Engineer: This site on bacterial dTDP-4-dehydrorhamnose 3,5-epimerase mixes exposed hydrophobic side chains with acidic loops and arginines, so a binder has to cover greasy surface while accommodating both kinds of charge. Ours is an antibody Fv, numbered sequentially along each chain.

Target: MIKGVMLTPLSIVPVPEGDVLHAIRADSPGFRDFGEAYFSTVGHGRVKAWKRHRRMTLNIVVPVGEILFAIHDDREGSVSRGQTQSVILSRDNYRRLTVAPGLWMGFQGLEEGLNLLLNVADLMHDPAEADRLAPEAIAFDWETT

Starting design: VH: QVQLQESGPGLVKPSETLSLTCTVSGFSVGDYALHWVRQAPGKGLEWLGVINRRGKTYYNTPFTSRLTISVDTSKNQFSLKLSSVTAADTAVYYCARQDYPGGLHWGQGTLVTVSS VL: EIVLTQSPDFQSVTPKEKVTITCRASQSVDIFLHWYQQKPDQSPKLLIKHADTLESGIPSRFSGSGSGTDFTLTINSLEAEDAATYYCQQNLSPRLTFGQGTKLEIK

This is the structural model for those sequences.
């Protein structure tokens, strides 16, 4: 629904010694360039919100645990302005989430154990490039745990 | 070769608990999300629930108070228990594995009749 | 809950003709819609995944299209063995839903 949010199906290749979880390739939908990659974690029921990148495109997978993502569009002139969209990612719902610049994003851990995301960004980290808001500043019904 | 096979009693009395086991081969139950789906005679497919690799369950809303899905990794099996059954629970029950990328890989199905 | 509504519920069809079955979602499922074929007394068999991707081993006369809320399964040159019930299914949500089914019979 929100322009600039994309979900790409991903493969898990079974191997007797341990499966291969595909993440991203240079020719993948949503890939723009490589700037940096990092892992982020979030505890059960805990919320990390809200962050907006002005220029960075995010490509996110969740190989361990389960994470709810919320994306909010307040961009001037956007056809989806005012909309909030959510998606659950996990190895059991295995997809890559692409988030364009200018969108607010938050996320919540849904499993009791480790909830781990990988972000592959097209730009290196720059503190001046990102904006933040308190979780309460954008209305969203996070799951009760 | 990936296979799923449902087993359990073909006849269950009203008010009792329907209990089914899905035995799998060619993969480990611990490595996939695993579903139960049923189909009443002459009707469509009805999703009952899923258990993920870490044991978290999602149940279809009408069944949340009656349904339990569990996994036994040592036997490479997963199971369904549906309590307080009525004639409306008469159906063919399928177990299924979620593929990536893909849809469901289905078992053969087993008919369960709820009757006095 | 994401409701999937198929059309038609039933169709009597002639071999060699083109058949179209539709599936409408109550809210967007993006491309996360799949099509199954079920013959009497058999398990469902996957035909099309992610709206338009033909499953390995399925005849090329089957095709799928659509995204968001509106999806179509097409059988280009119907064969007698295609008499079956067809279901759409979404897995955008961890809670799966199926369409009510479309039964095709040979005239």
């Amino acid at each position: 629904m929100i322009k600039g949010v994309m979900l790409t199906p991903l493969s898990i290749v079974p191997v007797p010694e341990g499966d291969v979880l595909h993440a991203i390739r240079a020719d993948s939908p949503g890939f723009r360039d490589f700037g940096e990659a990092y892992f982020s974690t979030v505890g059960h029921g805990r919320v990390k919100a809200w962050k907006r990148h002005r220029r960075m495109t995010l490509n996110i997978v969740v190989p361990v645990g389960e994470i709810l993502f919320a994306i909010h569009d307040d961009r001037e002139g956007s056809v989806s302005r005012g909309q909030t969209q959510s998606v659950i990612l996990s190895r059991d719902n295995y997809r890559r989430l692409t988030v364009a610049p200018g969108l607010w994003m938050g996320f919540q851990g849904l499993e009791e154990g480790l909830n781990l995301l990988l972000n592959v960004a097209d730009l290196m980290h720059d503190p001046a490039e990102a904006d933040r808001l308190a979780p309460e500043a954008i209305a969203f019904d996070w799951e009760t745990t | 070769q990936v296979q799923l096979q449902e087993s359990g009693p073909g006849l269950v009395k009203p008010s009792e608990t329907l209990s089914l086991t899905c035995t799998v081969s060619g993969f480990s139950v611990g490595d996939y999300a695993l579903h139960w789906v049923r189909q009443a005679p002459g009707k469509g497919l009805e999703w009952l629930g899923v258990i993920n690799r870490r044991g978290k369950t999602y149940y279809n809303t009408p069944f949340t108070s009656r349904l339990t899905i569990s996994v036994d990794t040592s036997k490479n099996q997963f199971s369904l228990k549906l309590s307080s059954v009525t004639a409306a629970d008469t159906a063919v029950y399928y177990c299924a594995r979620q593929d990536y990328p893909g849809g469901l890989h289905w078992g053969q199905g087993t008919l369960v009749t709820v009757s006095s | 809950e994401i409701v999937l509504t198929q059309s038609p519920d039933f169709q009597s069809v002639t071999p060699k003709e083109k058949v179209t079955i539709t599936c409408r979602a109550s809210q967007s499922v993006d491309i996360f819609l799949h099509w199954y074929q079920q013959k009497p007394d058999q398990s469902p068999k996957l035909l099309i995944k992610h709206a338009d991707t033909l499953e390995s081993g399925i005849p090329s006369r089957f095709s799928g299209s659509g995204s968001g809320t509106d999806f179509t399964l097409t059988i280009n040159s119907l064969e007698a063995e295609d008499a079956a019930t067809y279901y759409c299914q979404q897995n955008l949500s961890p809670r799966l839903t199926f369409g009510q089914g479309t039964k095709l019979e040979i005239k």

Analyst: All structures and binding outcomes here are computed rather than measured, and may be mistaken. Each candidate is compared with its parent, the best design so far.

Engineer: Briefly, what do heavy-chain aspartate 31 to isoleucine and light-chain phenylalanine 32 to tryptophan do to binding?

Analyst: They are predicted to impair it greatly. Heavy-chain Asp31 has no stable contact, whereas light-chain Phe32 rests against target Leu7, Pro9 and Arg95. Tryptophan may crowd that spot, but no reliable pose emerges and neither substitution is isolated.

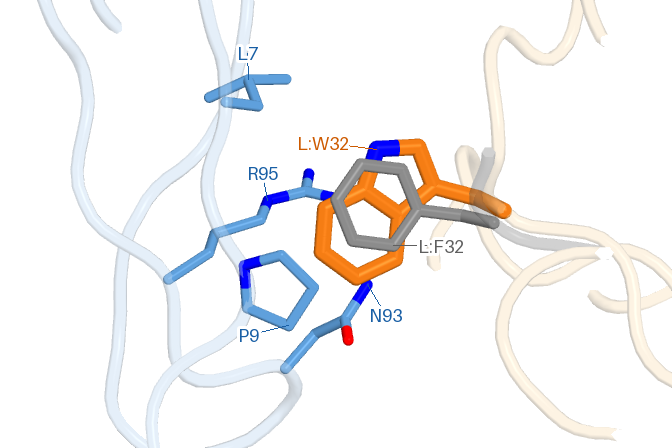
Light-chain phenylalanine 32 (gray) to tryptophan (orange), with target Leu7, Pro9 and Arg95 in blue. Only one of the repeated predictions is pictured each time, with dashes for its possible hydrogen bonds; some don't hold up in repeat predictions, and the text doesn't count them.

Engineer: With heavy-chain arginine 54 to valine and light-chain leucine 92 to glutamate, would the binder hold more firmly?

Analyst: No, far less firmly, by prediction. The parent's heavy-chain Arg54 forms a salt bridge with target Glu111, and its light-chain Leu92 backbone bonds to target Arg95. Valine cannot keep that bridge, but the candidate cannot be placed confidently and either change could be responsible.

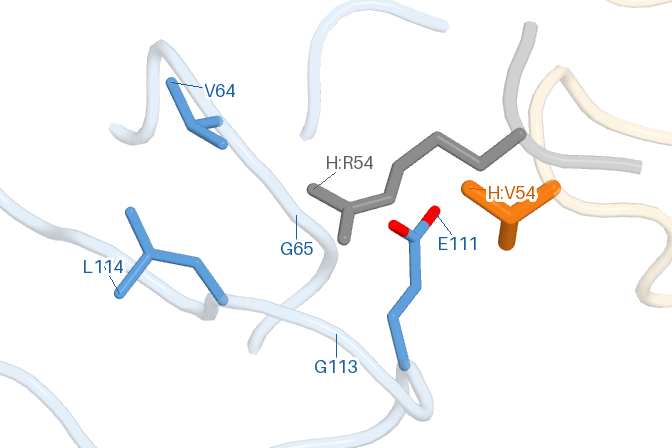
Heavy-chain arginine 54 to valine, with target Gly65, Glu111 and Leu114.

Engineer: Evaluate heavy-chain arginine 53 to asparagine: better, worse or equivalent?

Analyst: Equivalent as modelled, so the parent stays. Arginine lies against target Asp92 and the like-charged Arg91, while asparagine only grazes Arg91. Any relief of repulsion may be offset elsewhere, as heavy-chain Arg54 loses its bond to the target's Leu114 backbone.

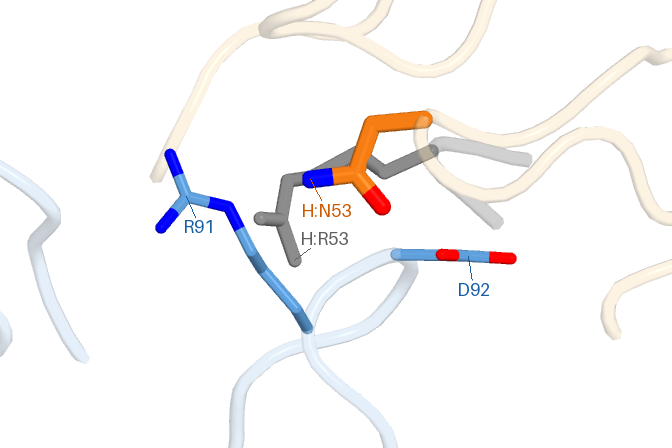
Heavy-chain arginine 53 to asparagine, with target Arg91 and Asp92.

Engineer: In short, light-chain phenylalanine 32 to glutamine and binding?

Analyst: Severely impaired, the prediction says. The ring covering target Leu7, Pro9 and Arg95 is gone, and no dependable pose remains. A flexible polar amide probably covers that largely nonpolar surface poorly.

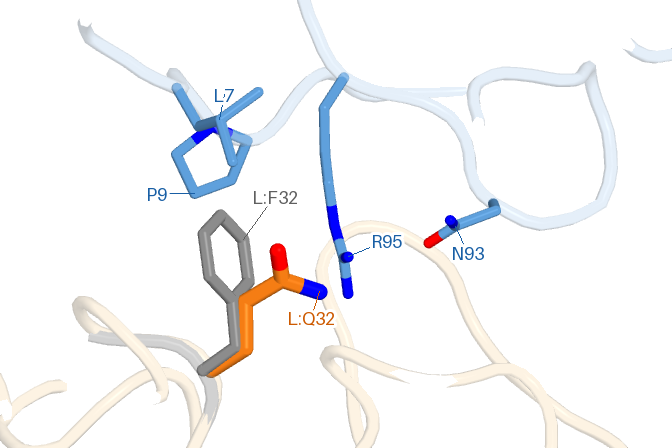
Light-chain phenylalanine 32 to glutamine, overlaid on the parent's pose, with target Leu7, Pro9 and Arg95.

Engineer: Would light-chain leucine 92 to tyrosine give a firmer hold?

Analyst: Yes, a firmer predicted hold, and this becomes the parent. Leucine offers only a backbone hydrogen bond to target Arg95. Tyrosine lies against target Leu7 and Val87 and bonds to the Ser86 backbone. A ring with a polar tip seems to suit these exposed strands.

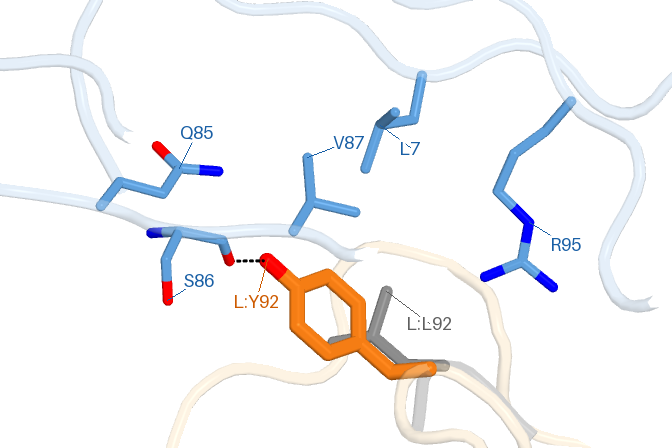
Light-chain leucine 92 to tyrosine, with target Leu7, Ser86 and Val87.

Engineer: Is light-chain asparagine 91 to glutamate better, worse or equivalent?

Analyst: Computed to be equivalent, and not kept. Glutamate retains the backbone bond to target Arg95 and adds a salt bridge to it. The cost of stripping water from the charges, or packing lost at target Leu7 and Ser11, may cancel the gain.

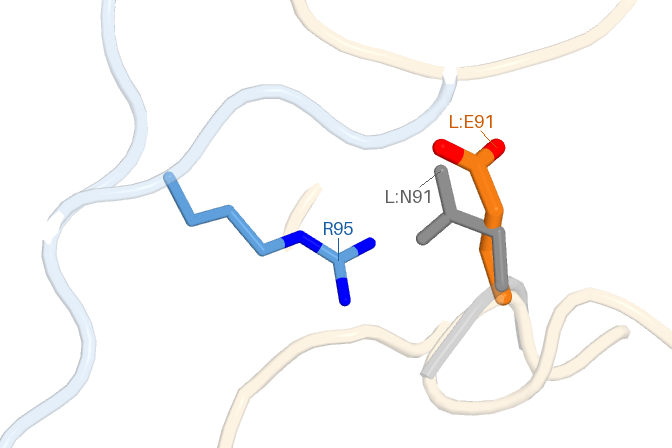
Light-chain asparagine 91 to glutamate, with target Arg95.

Engineer: Briefly, how does heavy-chain asparagine 52 to aspartate affect binding?

Analyst: It is expected to impair it sharply. Asparagine hydrogen-bonds to target Asp92 and Glu111, while the candidate has no trustworthy pose. Replacing a hydrogen-bond donor with a negative charge between two carboxylates probably causes repulsion.

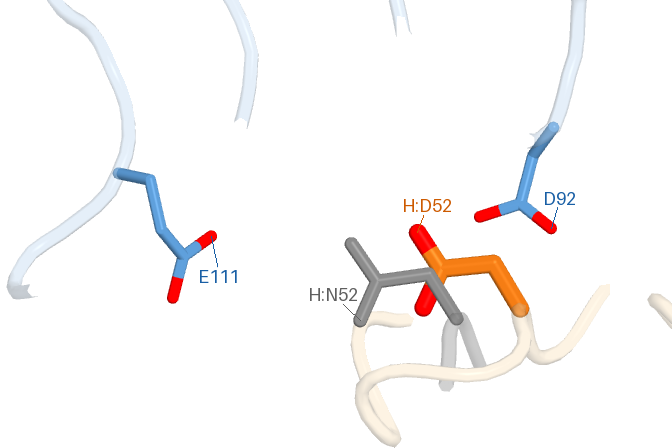
Heavy-chain asparagine 52 to aspartate, with target Asp92 and Glu111.

Engineer: Would the binder grip more firmly with heavy-chain alanine 33 to leucine?

Analyst: Yes, according to the prediction, making this the parent. Both residues touch target Asp92, so the benefit may be indirect: heavy-chain Asp31 and Tyr32 now meet target Pro14, and heavy-chain Arg53 pairs with target Asp19.

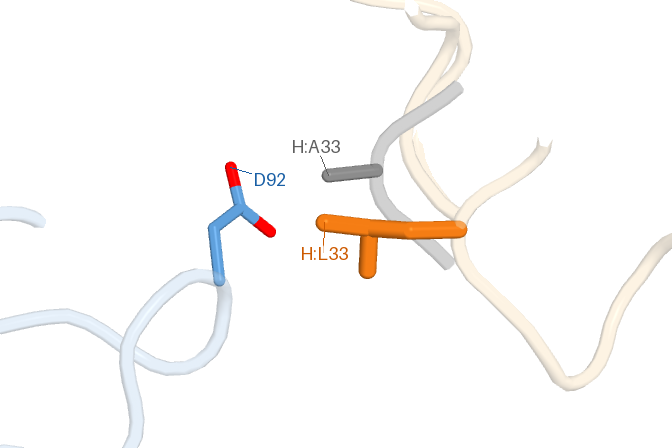
Heavy-chain alanine 33 to leucine, with target Asp92.

Engineer: Evaluate heavy-chain arginine 53 to serine together with heavy-chain tyrosine 100 to glycine.

Analyst: A better predicted binder, and both carry forward. Serine gives up the bridge to target Asp19, but removes a positive charge near target Arg91 and hydrogen-bonds to Asp92. Glycine loses tyrosine's packing against target Ser11 and Ile12, only brushing Asp92 and Asn93. The pose shifts, perhaps because smaller residues let the loops settle differently, though neither substitution can be credited alone.

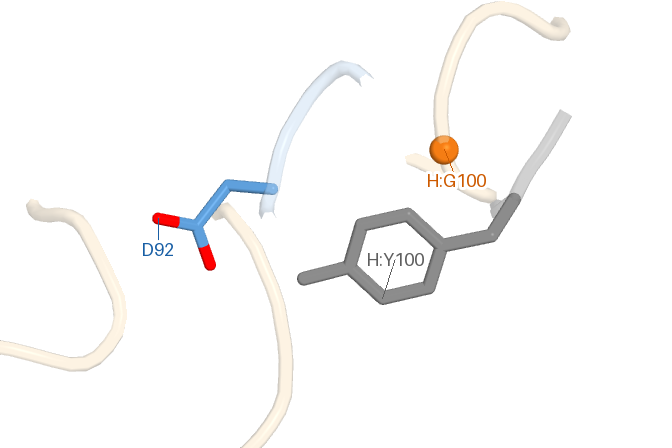
Heavy-chain tyrosine 100 to glycine, with the parent overlaid on the new pose and target Asp92 shown.

Engineer: What do heavy-chain serine 53 to lysine and light-chain tyrosine 92 to valine do to binding?

Analyst: They greatly impair modelled binding. Lysine trades serine's hydrogen bond for a salt bridge with target Asp92, but brings positive charge near Arg91. Valine keeps the backbone bond to target Arg95 while losing Leu7, Ser86 and Val87. Either change could account for the drop.

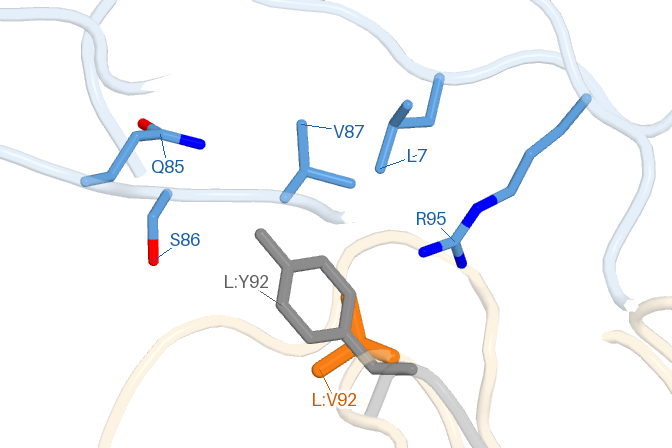
Light-chain tyrosine 92 to valine, with target Leu7, Ser86, Val87 and Arg95.

Engineer: Would light-chain proline 94 to arginine tighten the hold?

Analyst: No, the expected hold is about the same, and proline stays. Packing against target Ile88 gives way to salt bridges with Glu66 and Glu143. Heavy-chain Lys56 loses its own bridge to target Glu66, so arginine may partly just displace an existing partner.

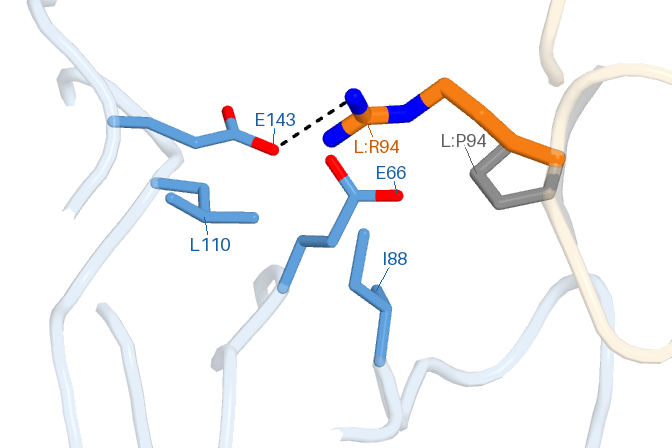
Light-chain proline 94 to arginine, with target Glu66, Ile88 and Glu143.

Engineer: Heavy-chain glycine 100 to aspartate: better, worse or equivalent?

Analyst: Far worse, as computed. Glycine skims target Asp92 and Asn93, whereas aspartate grazes Leu10 and Ile12, hydrophobic residues that offer its charge no partner. Heavy-chain Pro101 also leaves target Pro9 and Arg95, and new hydrogen bonds elsewhere apparently cannot compensate.

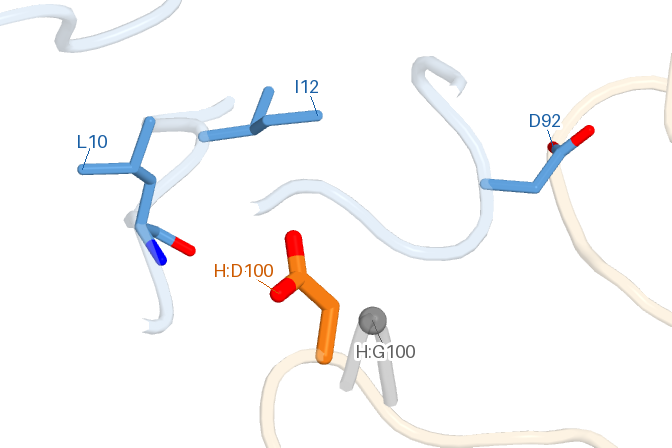
Heavy-chain glycine 100 to aspartate, with target Leu10, Ile12 and Asp92.

Engineer: Briefly, heavy-chain glycine 100 to leucine and binding?

Analyst: Predicted to impair it. Leucine reaches target Ile12 and Tyr94, a closer chemical match than aspartate offers, yet heavy-chain Pro101 again loses its packing. In this pose, a side chain here seems to unseat its neighbour.

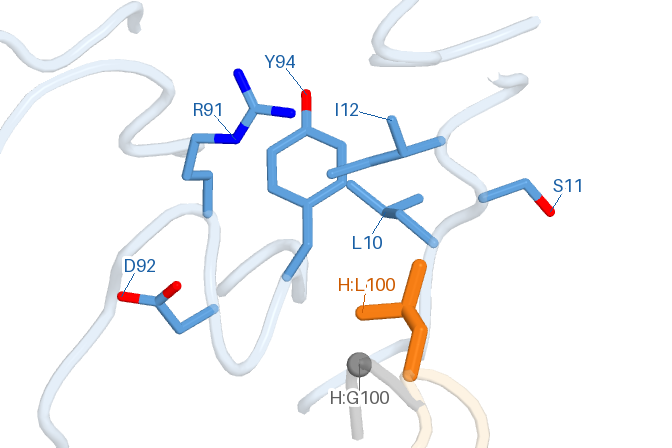
Heavy-chain glycine 100 to leucine, with target Ile12, Asp92 and Tyr94.

Engineer: With heavy-chain proline 101 to arginine, would the target be held more firmly?

Analyst: No, less firmly in the model. Proline sits against target Pro9 and Arg95, while arginine finds no lasting partner. The compact ring probably supplies both fit and loop stiffness that a long, charged side chain lacks.

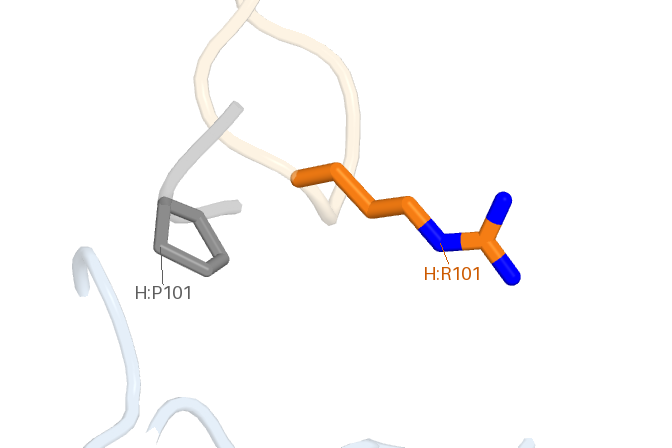
Heavy-chain proline 101 to arginine, with the parent overlaid on the new pose and no target residue near enough to draw.

Engineer: How does heavy-chain leucine 33 to alanine rate?

Analyst: A better binder by prediction, and the new parent. Alanine still touches target Asp92, and the backbones of heavy-chain Ala33 and Ser53 now bond to it. This reverses an earlier gain, suggesting that the preferred size depends on context, since heavy-chain positions 53 and 100 and the pose now differ.

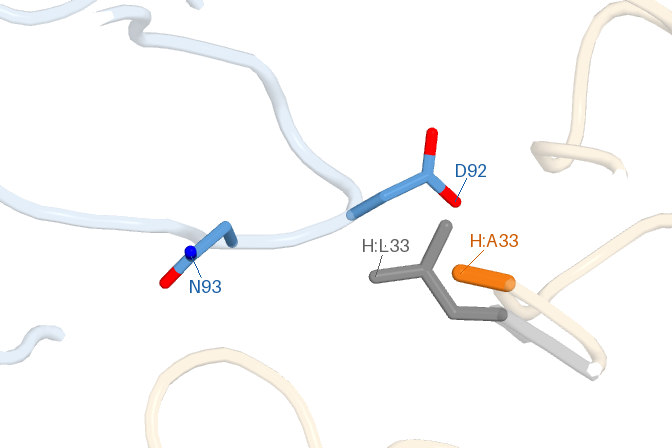
Heavy-chain leucine 33 to alanine, with target Asp92 and Asn93.

Engineer: In brief, what is the effect of heavy-chain alanine 33 to arginine plus heavy-chain arginine 54 to threonine?

Analyst: Computed binding falls steeply, with no credible pose. Arginine may crowd alanine's close approach to target Asp92, and threonine cannot replace the salt bridge to Glu111. Their effects cannot be separated.

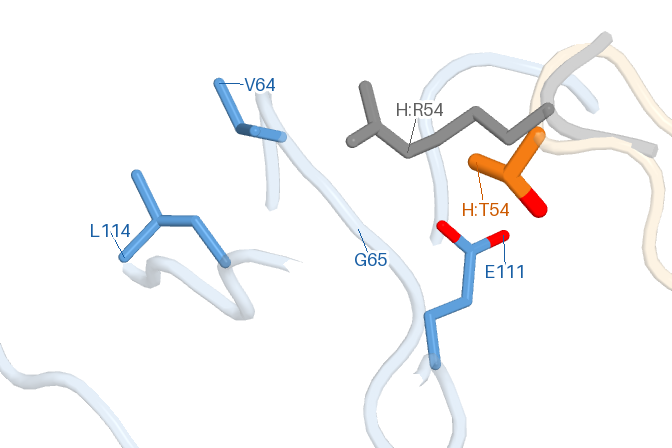
Heavy-chain arginine 54 to threonine, overlaid on the parent's pose, with target Gly65 and Glu111.

Engineer: Would heavy-chain asparagine 52 to glutamine make the hold firmer?

Analyst: No, it is predicted to be about as firm, so asparagine stays. The hydrogen bond moves from target Glu111 to Glu66, apparently an even exchange between acidic partners.

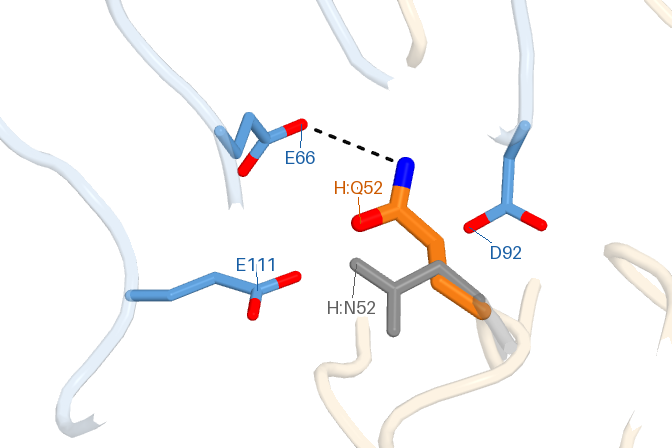
Heavy-chain asparagine 52 to glutamine, with target Glu66, Asp92 and Glu111.

Engineer: Which design ranks highest overall?

Analyst: The one carrying heavy-chain Ser53 and Gly100 and light-chain Tyr92, with heavy-chain Ala33 restored. It is predicted to bind far better than the start, and its interface is modelled confidently.

Final design: VH: QVQLQESGPGLVKPSETLSLTCTVSGFSVGDYALHWVRQAPGKGLEWLGVINSRGKTYYNTPFTSRLTISVDTSKNQFSLKLSSVTAADTAVYYCARQDGPGGLHWGQGTLVTVSS VL: EIVLTQSPDFQSVTPKEKVTITCRASQSVDIFLHWYQQKPDQSPKLLIKHADTLESGIPSRFSGSGSGTDFTLTINSLEAEDAATYYCQQNYSPRLTFGQGTKLEIK

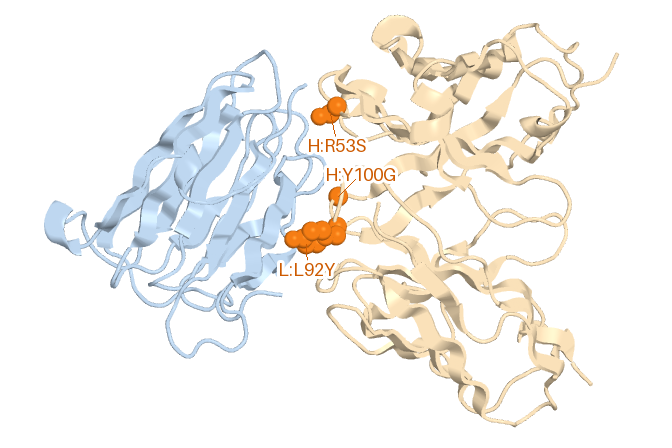
The final complex, with the target pale blue, the binder pale orange and side chains that differ from the start as orange spheres.

Engineer: What does this target want from a binder?

Analyst: On the light chain, the predictions favor aromatic cover: Phe32 over target Leu7, Pro9 and Arg95, and Tyr92 along target Leu7, Ser86 and Val87.

On the heavy chain, they favor small residues, Ala33 and Ser53, bonding to target Asp92, and Gly100 beside a well-seated Pro101. Target Glu66 and Glu111 are met by a neutral amide at heavy-chain 52, along with heavy-chain Arg54, Lys56 and Tyr58, though those three are never varied alone.

They argue against acids at heavy-chain 52 or 100, bulk at heavy-chain 100 in this pose, arginine at heavy-chain 101 and glutamine at light-chain 32. Extra salt bridges from light-chain 91 or 94 bring no predicted gain, so weigh each new contact against those it displaces.